# Side-chain replacements in a nanobody against a CZB domain

Target, a CZB domain-containing protein from Pseudomonadota: MSQLTELSQNLEQSITGASLLSNAELANLEELSLKLEVYKVLMGLSNLTAEQLPDYTECRLGQWYYAGEGKASFSKSSGYREMEKPHQAVHDNARNAVARFHNGDYDGALSALAAMEQANITVIKGMSHFLKL

Starting nanobody (VHH): QVQLVESGGGLVQAGGSLRLSCAASGSLFNIFPMGWYRQAPGKERELVAAINNDGNTYYADSVKGRFTISRDNAKNTVYLQMNSLKPEDTAVYYCNFRELIGSGYLRIFRSYWGKGTPVTVSS

The site spans target helices bearing L26 to E37, E51, Q52 and R60 to A67, along with L48 and the loop from L53 to C59. It mixes hydrophobic patches with many acidic side chains. Numbering is sequential along each chain, not by an antibody scheme.

All structures and binding effects here are computed, and none is measured. Each variant is built on and compared with the current lead, initially the starting nanobody. Replacements are always in the binder.

## 1. F32I, P33D, Y58M

In CDR1, F32 rests against target Q63 and P33 against target E58. Y58, in CDR2, lies on target T57 and Y66. The variant scores far below the starting design and cannot be placed reliably on the target. Losing two aromatic rings or bringing an aspartate near target E58 could be responsible, but the effects cannot be separated.

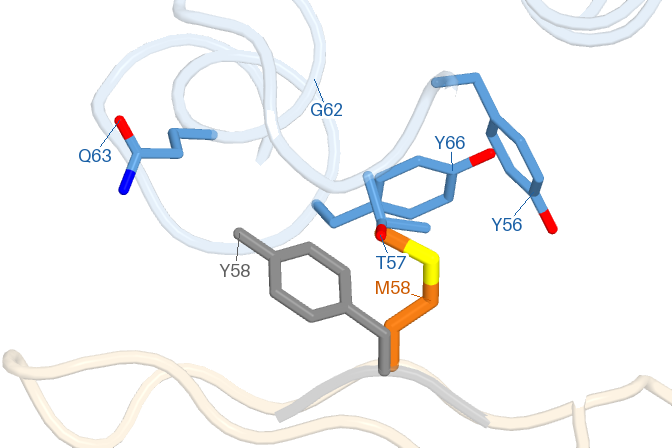
Y58M overlaid on the earlier pose near target T57 and Y66, with the old side chain gray, the new one orange and target residues blue. Only one of the repeated predictions is pictured each time, with dashes for its possible hydrogen bonds; the discussion ignores those that don't recur across predictions.

## 2. G102S

G102, in CDR3, has no lasting contact with the target. The variant scores level with the current lead and is not kept. Serine makes no steady contact either. Neighboring S103 and G104 gain backbone hydrogen bonds to target R60, without apparent benefit.

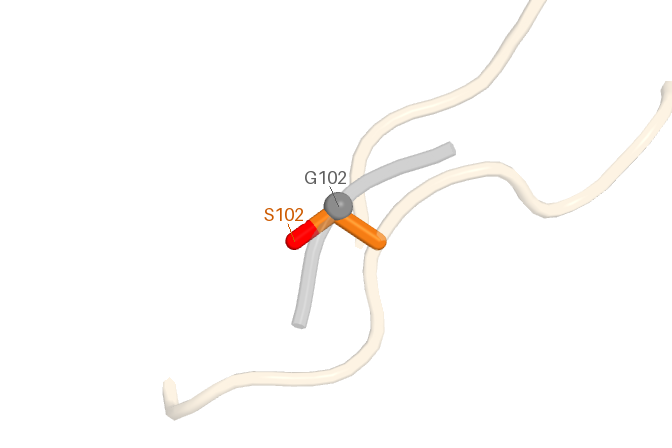
G102S, with no target residue near enough to draw.

## 3. Y58F, R98M, L106Y

Y58 covers target T57 and Y66. In CDR3, R98 forms a salt bridge with target E58 and hydrogen bonds to the backbone of target E51 and L53, while L106 nestles among target S33, L34, E37 and P54. The calculation strongly disfavors this combination and finds no dependable binding position. Methionine cannot supply arginine's polar bonds, and tyrosine may crowd the leucine site, though neither is tested alone.

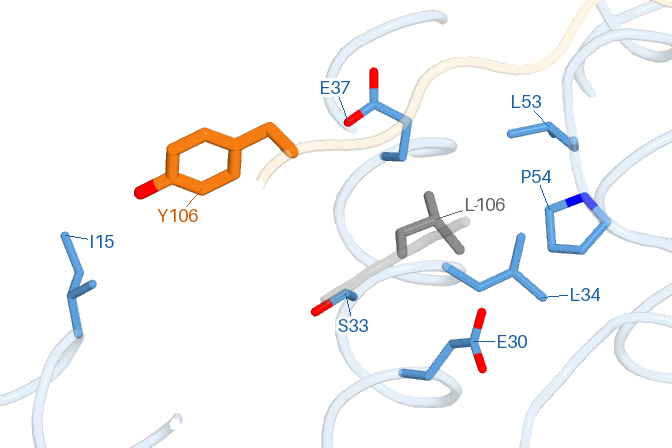
L106Y overlaid on the earlier pose, among target S33, L34, E37 and P54.

## 4. M34K

M34, in CDR1, makes no steady target contact. The replacement is expected to enhance affinity, and this variant becomes the current lead. K34 forms a salt bridge with target D55 and leans on target E58, while R98 and R107 lose their close packing with target E58 and E30, respectively. A positive charge probably suits this acidic loop.

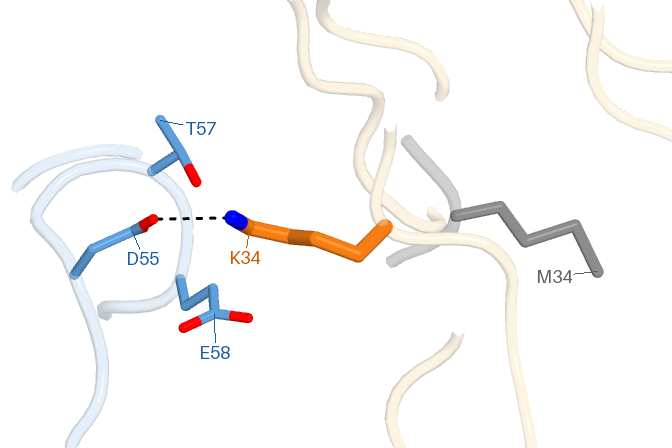
M34K beside target D55, T57 and E58.

## 5. Y58N, R98K, L106I

Y58 contacts target T57 and Y66, R98 bonds to target E58 and the nearby backbone, and L106 sits between the target's S33–E37 helix and P54. By the model, the variant is less likely to bind, so the current lead stays.

N58 keeps its neighbors and adds a hydrogen bond to target Y56. K98 retains the salt bridge but not the backbone bonds, I106 no longer reaches target P54, and Y105 loses target L26 and R60. Lysine's inability to reproduce arginine's spread of hydrogen bonds may contribute.

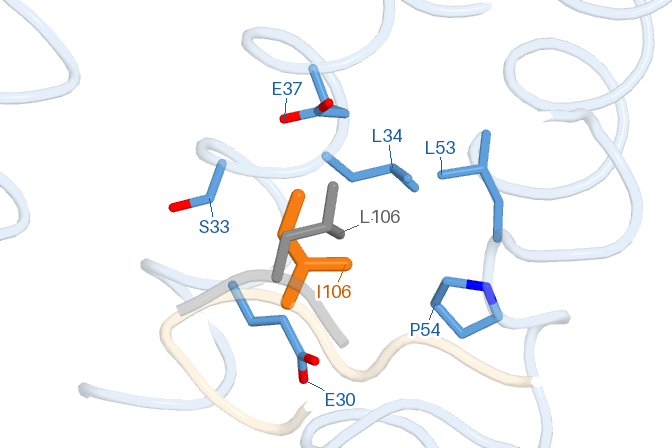
L106I near target S33, L34, E37 and P54.

## 6. F29T

F29, in CDR1, does not engage the target. Expected affinity is essentially unchanged, and the replacement is dropped. Threonine also stays out of the interface, which likely explains the indifference.

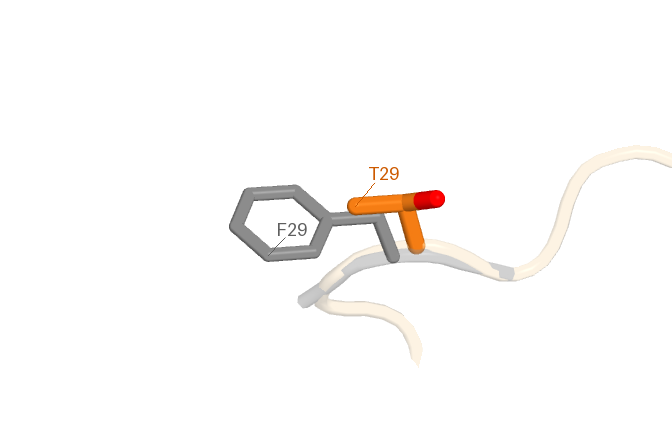
F29T, with no target residue within drawing range.

## 7. N56M

N56, in CDR2, only grazes target A67. The calculation has no preference between this variant and the current lead, which remains. Methionine settles more fully against that alanine, but so small a surface probably offers little to bury.

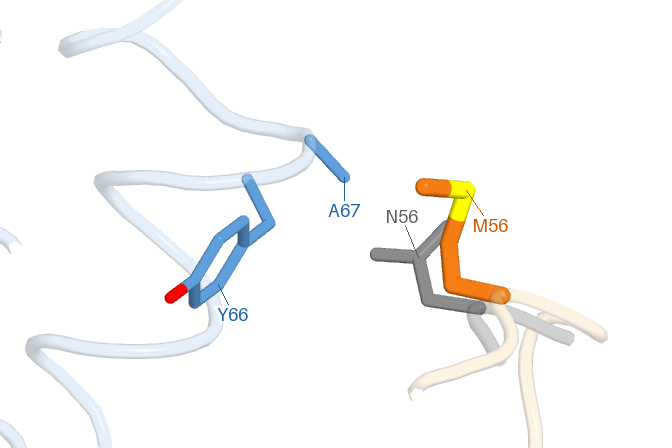
N56M next to target Y66 and A67.

## 8. R98H, R107N, F109D

All three positions are in CDR3. R98 pairs with the charge of target E58, and R107 bonds to that residue's backbone. F109 lies over target P54 and E58 and shares a backbone hydrogen bond with target Q52. The variant is much less likely to bind, by the model, and its placement is uncertain. Removing two positive charges and swapping a ring for an acid plausibly clashes with this acidic surface.

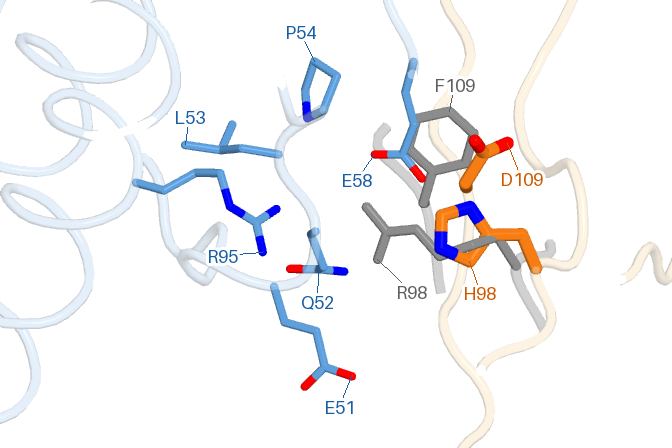
R98H and F109D overlaid on the earlier pose, near target E51, Q52, P54 and E58.

## 9. L106I

L106 touches target S33, L34, E37 and P54. This variant scores about the same as the current lead and is not adopted. Isoleucine keeps the helix contacts but gives up target P54, and Y105 loses its contacts with target L26, L29 and R60. Framework L47 meets target Y56, and D61 approaches the like-charged target E84.

Either aliphatic side chain seems adequate here. The decline in variant 5 therefore more likely involves Y58N, R98K or the combination.

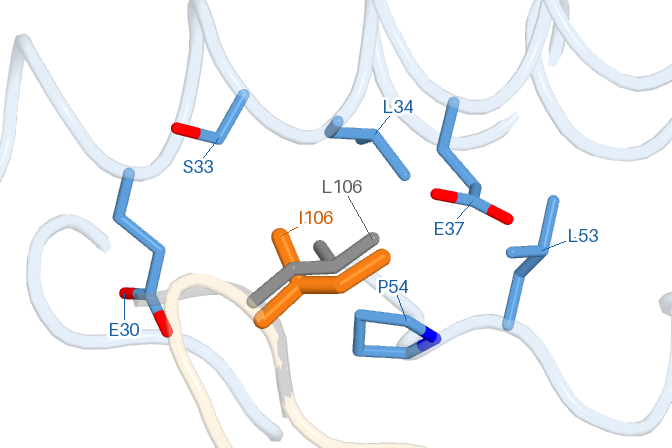
L106I between target S33, L34, E37 and P54.

## 10. Y105R

Y105, in CDR3, lies against target L26 and L29, and its backbone bonds to target R60. The model finds binding about equally likely, and tyrosine is retained. Arginine loses target L26 but keeps the other contacts, while G104 gains a backbone bond to target R60. Its long aliphatic stem may partly stand in for the ring.

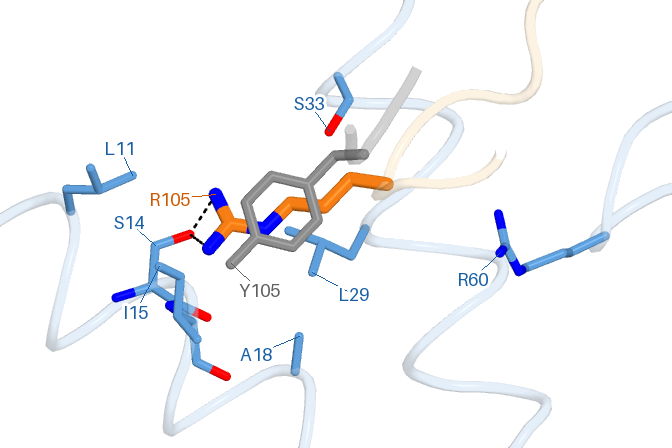
R105 and the tyrosine it replaces, near target L29, S33 and R60.

## 11. N56D

N56 makes glancing contact with target A67. No real change in affinity is expected, and the current lead stands. Aspartate rests against the alanine without finding a charged partner. With methionine also neutral, this position appears permissive.

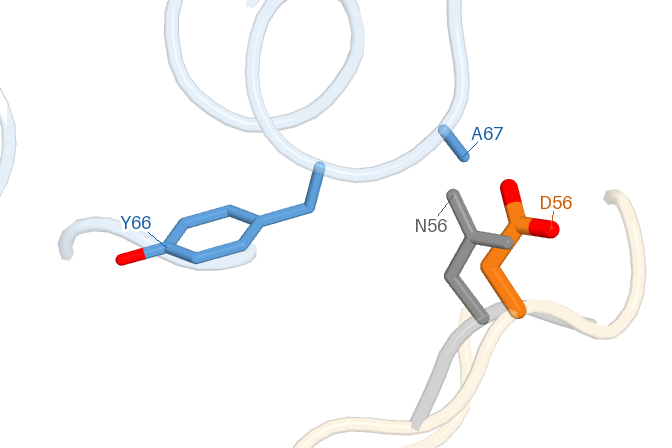
N56D beside target Y66 and A67.

## 12. K34P, Y105P, I108L

K34 contacts target D55 and E58, Y105 contacts target L26, L29 and R60, and I108, in CDR3, touches target L48. Together the replacements are expected to reduce affinity sharply, and they are discarded.

P34 has no steady target contact, although F32 now reaches target E58. P105 keeps target L29 and R60, and L108 keeps target L48. The lost salt bridge may matter, but the prolines could also distort the backbone in ways the contacts do not show.

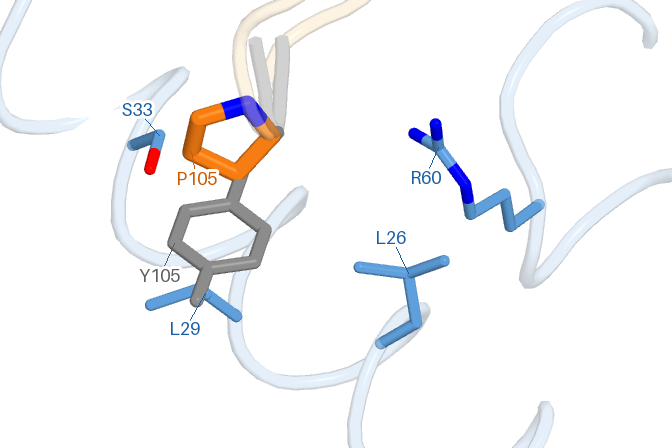
Y105P near target L26, L29 and R60.

## 13. I101S, R107L, F109I

I101, in CDR3, brushes target Q52. R107 bonds to the backbone of target E58, and F109 engages target Q52, P54 and E58. The variant scores well below the current lead, a large drop.

S101 makes no lasting contact, L107 only skims the target, and I109 keeps target Q52 and P54 but loses E58. R98 also loses its bond to target L53, and S111 lets go of target E51. The CDR3 network seems to loosen broadly, with no single replacement identifiable as the cause.

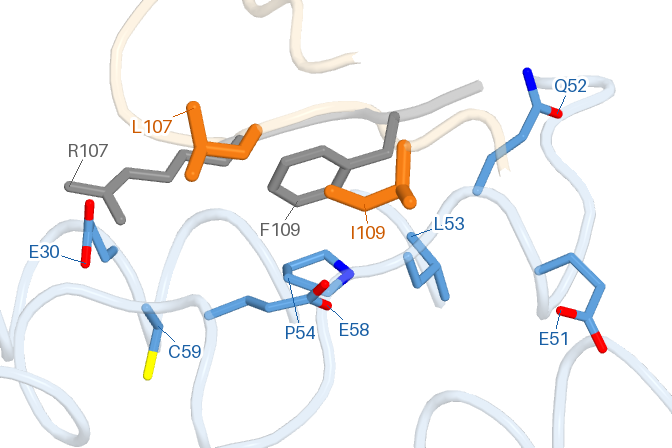
R107L and F109I near target E30, Q52, P54 and E58.

## 14. Y58R, L106K, F109P

Y58 rests on target T57 and Y66, L106 occupies the patch around target L34, and F109 covers target P54 and E58 while bonding to Q52. This set is heavily disfavored by the calculation.

The binder shifts, and R58 finds no steady partner. K106 leaves the patch and sits near the like-charged target K40. P109 touches target Q52, L53 and P54 but, lacking a backbone NH, makes no hydrogen bond. Y105 and I108 also lose contacts. Added positive charge apparently cannot make up for disrupted packing.

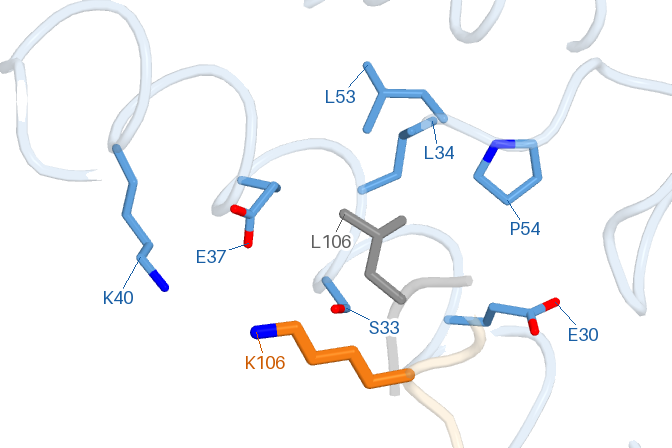
L106K near target L34, E37, K40 and P54.

## 15. P33Q, D54E, G102S

In the current lead, P33, D54 (CDR2) and G102 all lack steady target contacts. The calculation favors this variant, which becomes the current lead with all three replacements.

Q33 hydrogen bonds to target T57, while E54 and S102 make no stable contact. F32 and R98 now press against target E58, and the G104 backbone bonds to target R60. K34 loses its contacts with target D55 and E58. The glutamine bond is a plausible contributor, especially as G102S alone is neutral in the starting design, but no variant isolates it.

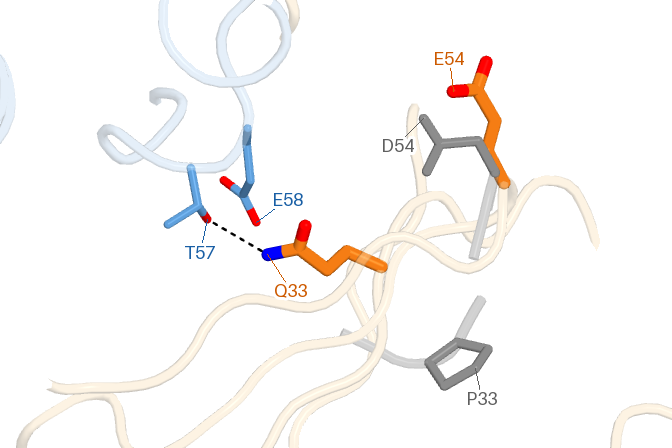
P33Q and D54E with target T57 and E58, the old binder overlaid on the new pose.

## 16. G104K

G104, in CDR3, bonds to target R60 through its backbone. The variant scores neither clearly above nor below the current lead and is set aside. Lysine preserves the bond and adds no contact, suggesting that its side chain points away from the target.

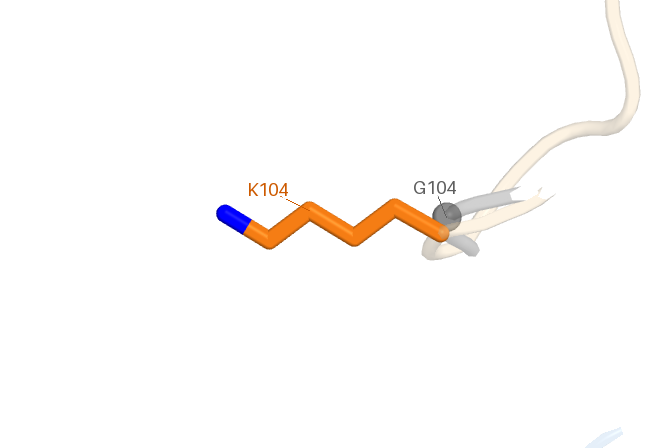
G104K, with no target residue drawn nearby.

## 17. I108K

I108 lies against target L48 and Q52. Expected affinity holds steady, and isoleucine stays. Lysine keeps target L48, loses Q52 and forms no salt bridge. Its methylene chain probably supplies enough nonpolar surface.

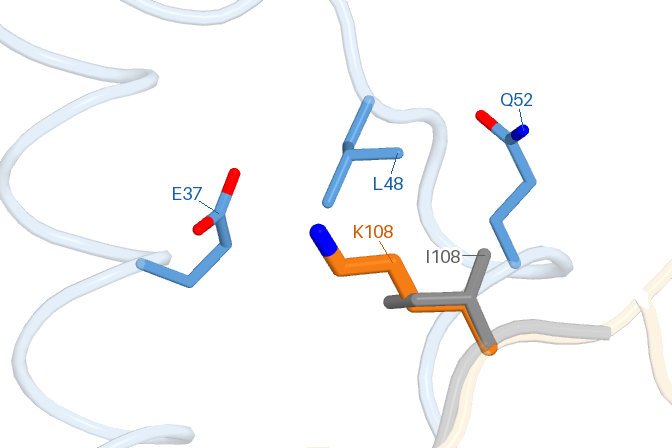
I108K near target E37, L48 and Q52.

## 18. S111Y

S111, in CDR3, lightly touches target E51. By the model, the variant is far less likely to bind, and it is not carried forward.

The nanobody adopts a different pose, in which Y111 hydrogen bonds to target E30, R60 and the E58 backbone. These contacts belong to another arrangement, so they do not add to the existing interface. The ring may be too bulky for the original one.

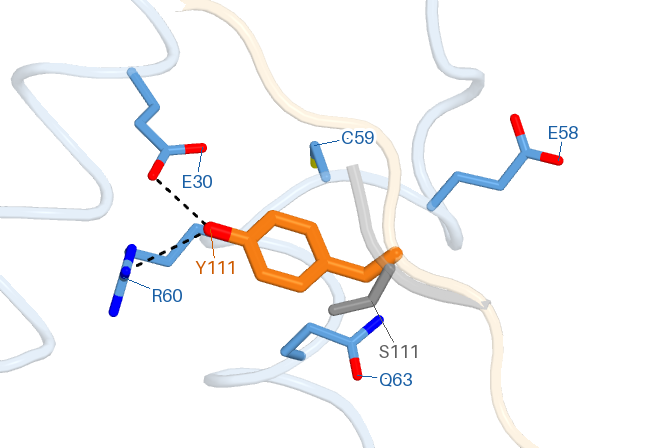
S111Y near target E30, E58, C59 and R60, the old binder overlaid on the new pose.

## The resulting design

Variant 15 is the best overall, carrying P33Q, M34K, D54E and G102S. It scores far above the starting nanobody, and its interface is predicted with confidence.

Final sequence: QVQLVESGGGLVQAGGSLRLSCAASGSLFNIFQKGWYRQAPGKERELVAAINNEGNTYYADSVKGRFTISRDNAKNTVYLQMNSLKPEDTAVYYCNFRELISSGYLRIFRSYWGKGTPVTVSS

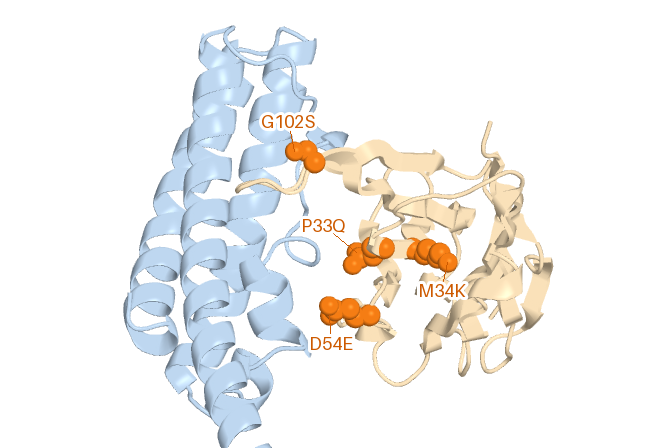
The final complex, with the target pale blue, the binder pale orange and side chains that differ from the start as orange spheres.

## What this target wants from a binder

The predictions favor an intact CDR3 core. R98 pairs with target E58 and bonds to the backbone of target E51 and L53. R107 bonds to target E30, E58 and Q63, and F109 covers target P54 and E58. Position 106 suits leucine or isoleucine against the helix at target L34. Every variant altering 98, 107 or 109 scores lower, though each carries several replacements. The backbone of binder residues 103 to 105 holds target R60.

Around that core, the predictions favor aromatic Y58 on target T57 and Y66, again judging only from combined replacements, and a hydrogen-bonding glutamine at 33 facing target T57. Lysine at 34 is favored over methionine, although its salt bridge is absent from the final model. Framework D61 and W113 add polar links to target K85 and E51.

Binder positions 29, 56, 102, 104, 105 and 108 tolerate the single replacements tried, without predicted gain. The calculations argue against a bulky ring at 111, and against combinations that strip the CDR3 arginines, add charge at 106 or 109, or introduce prolines at contact positions.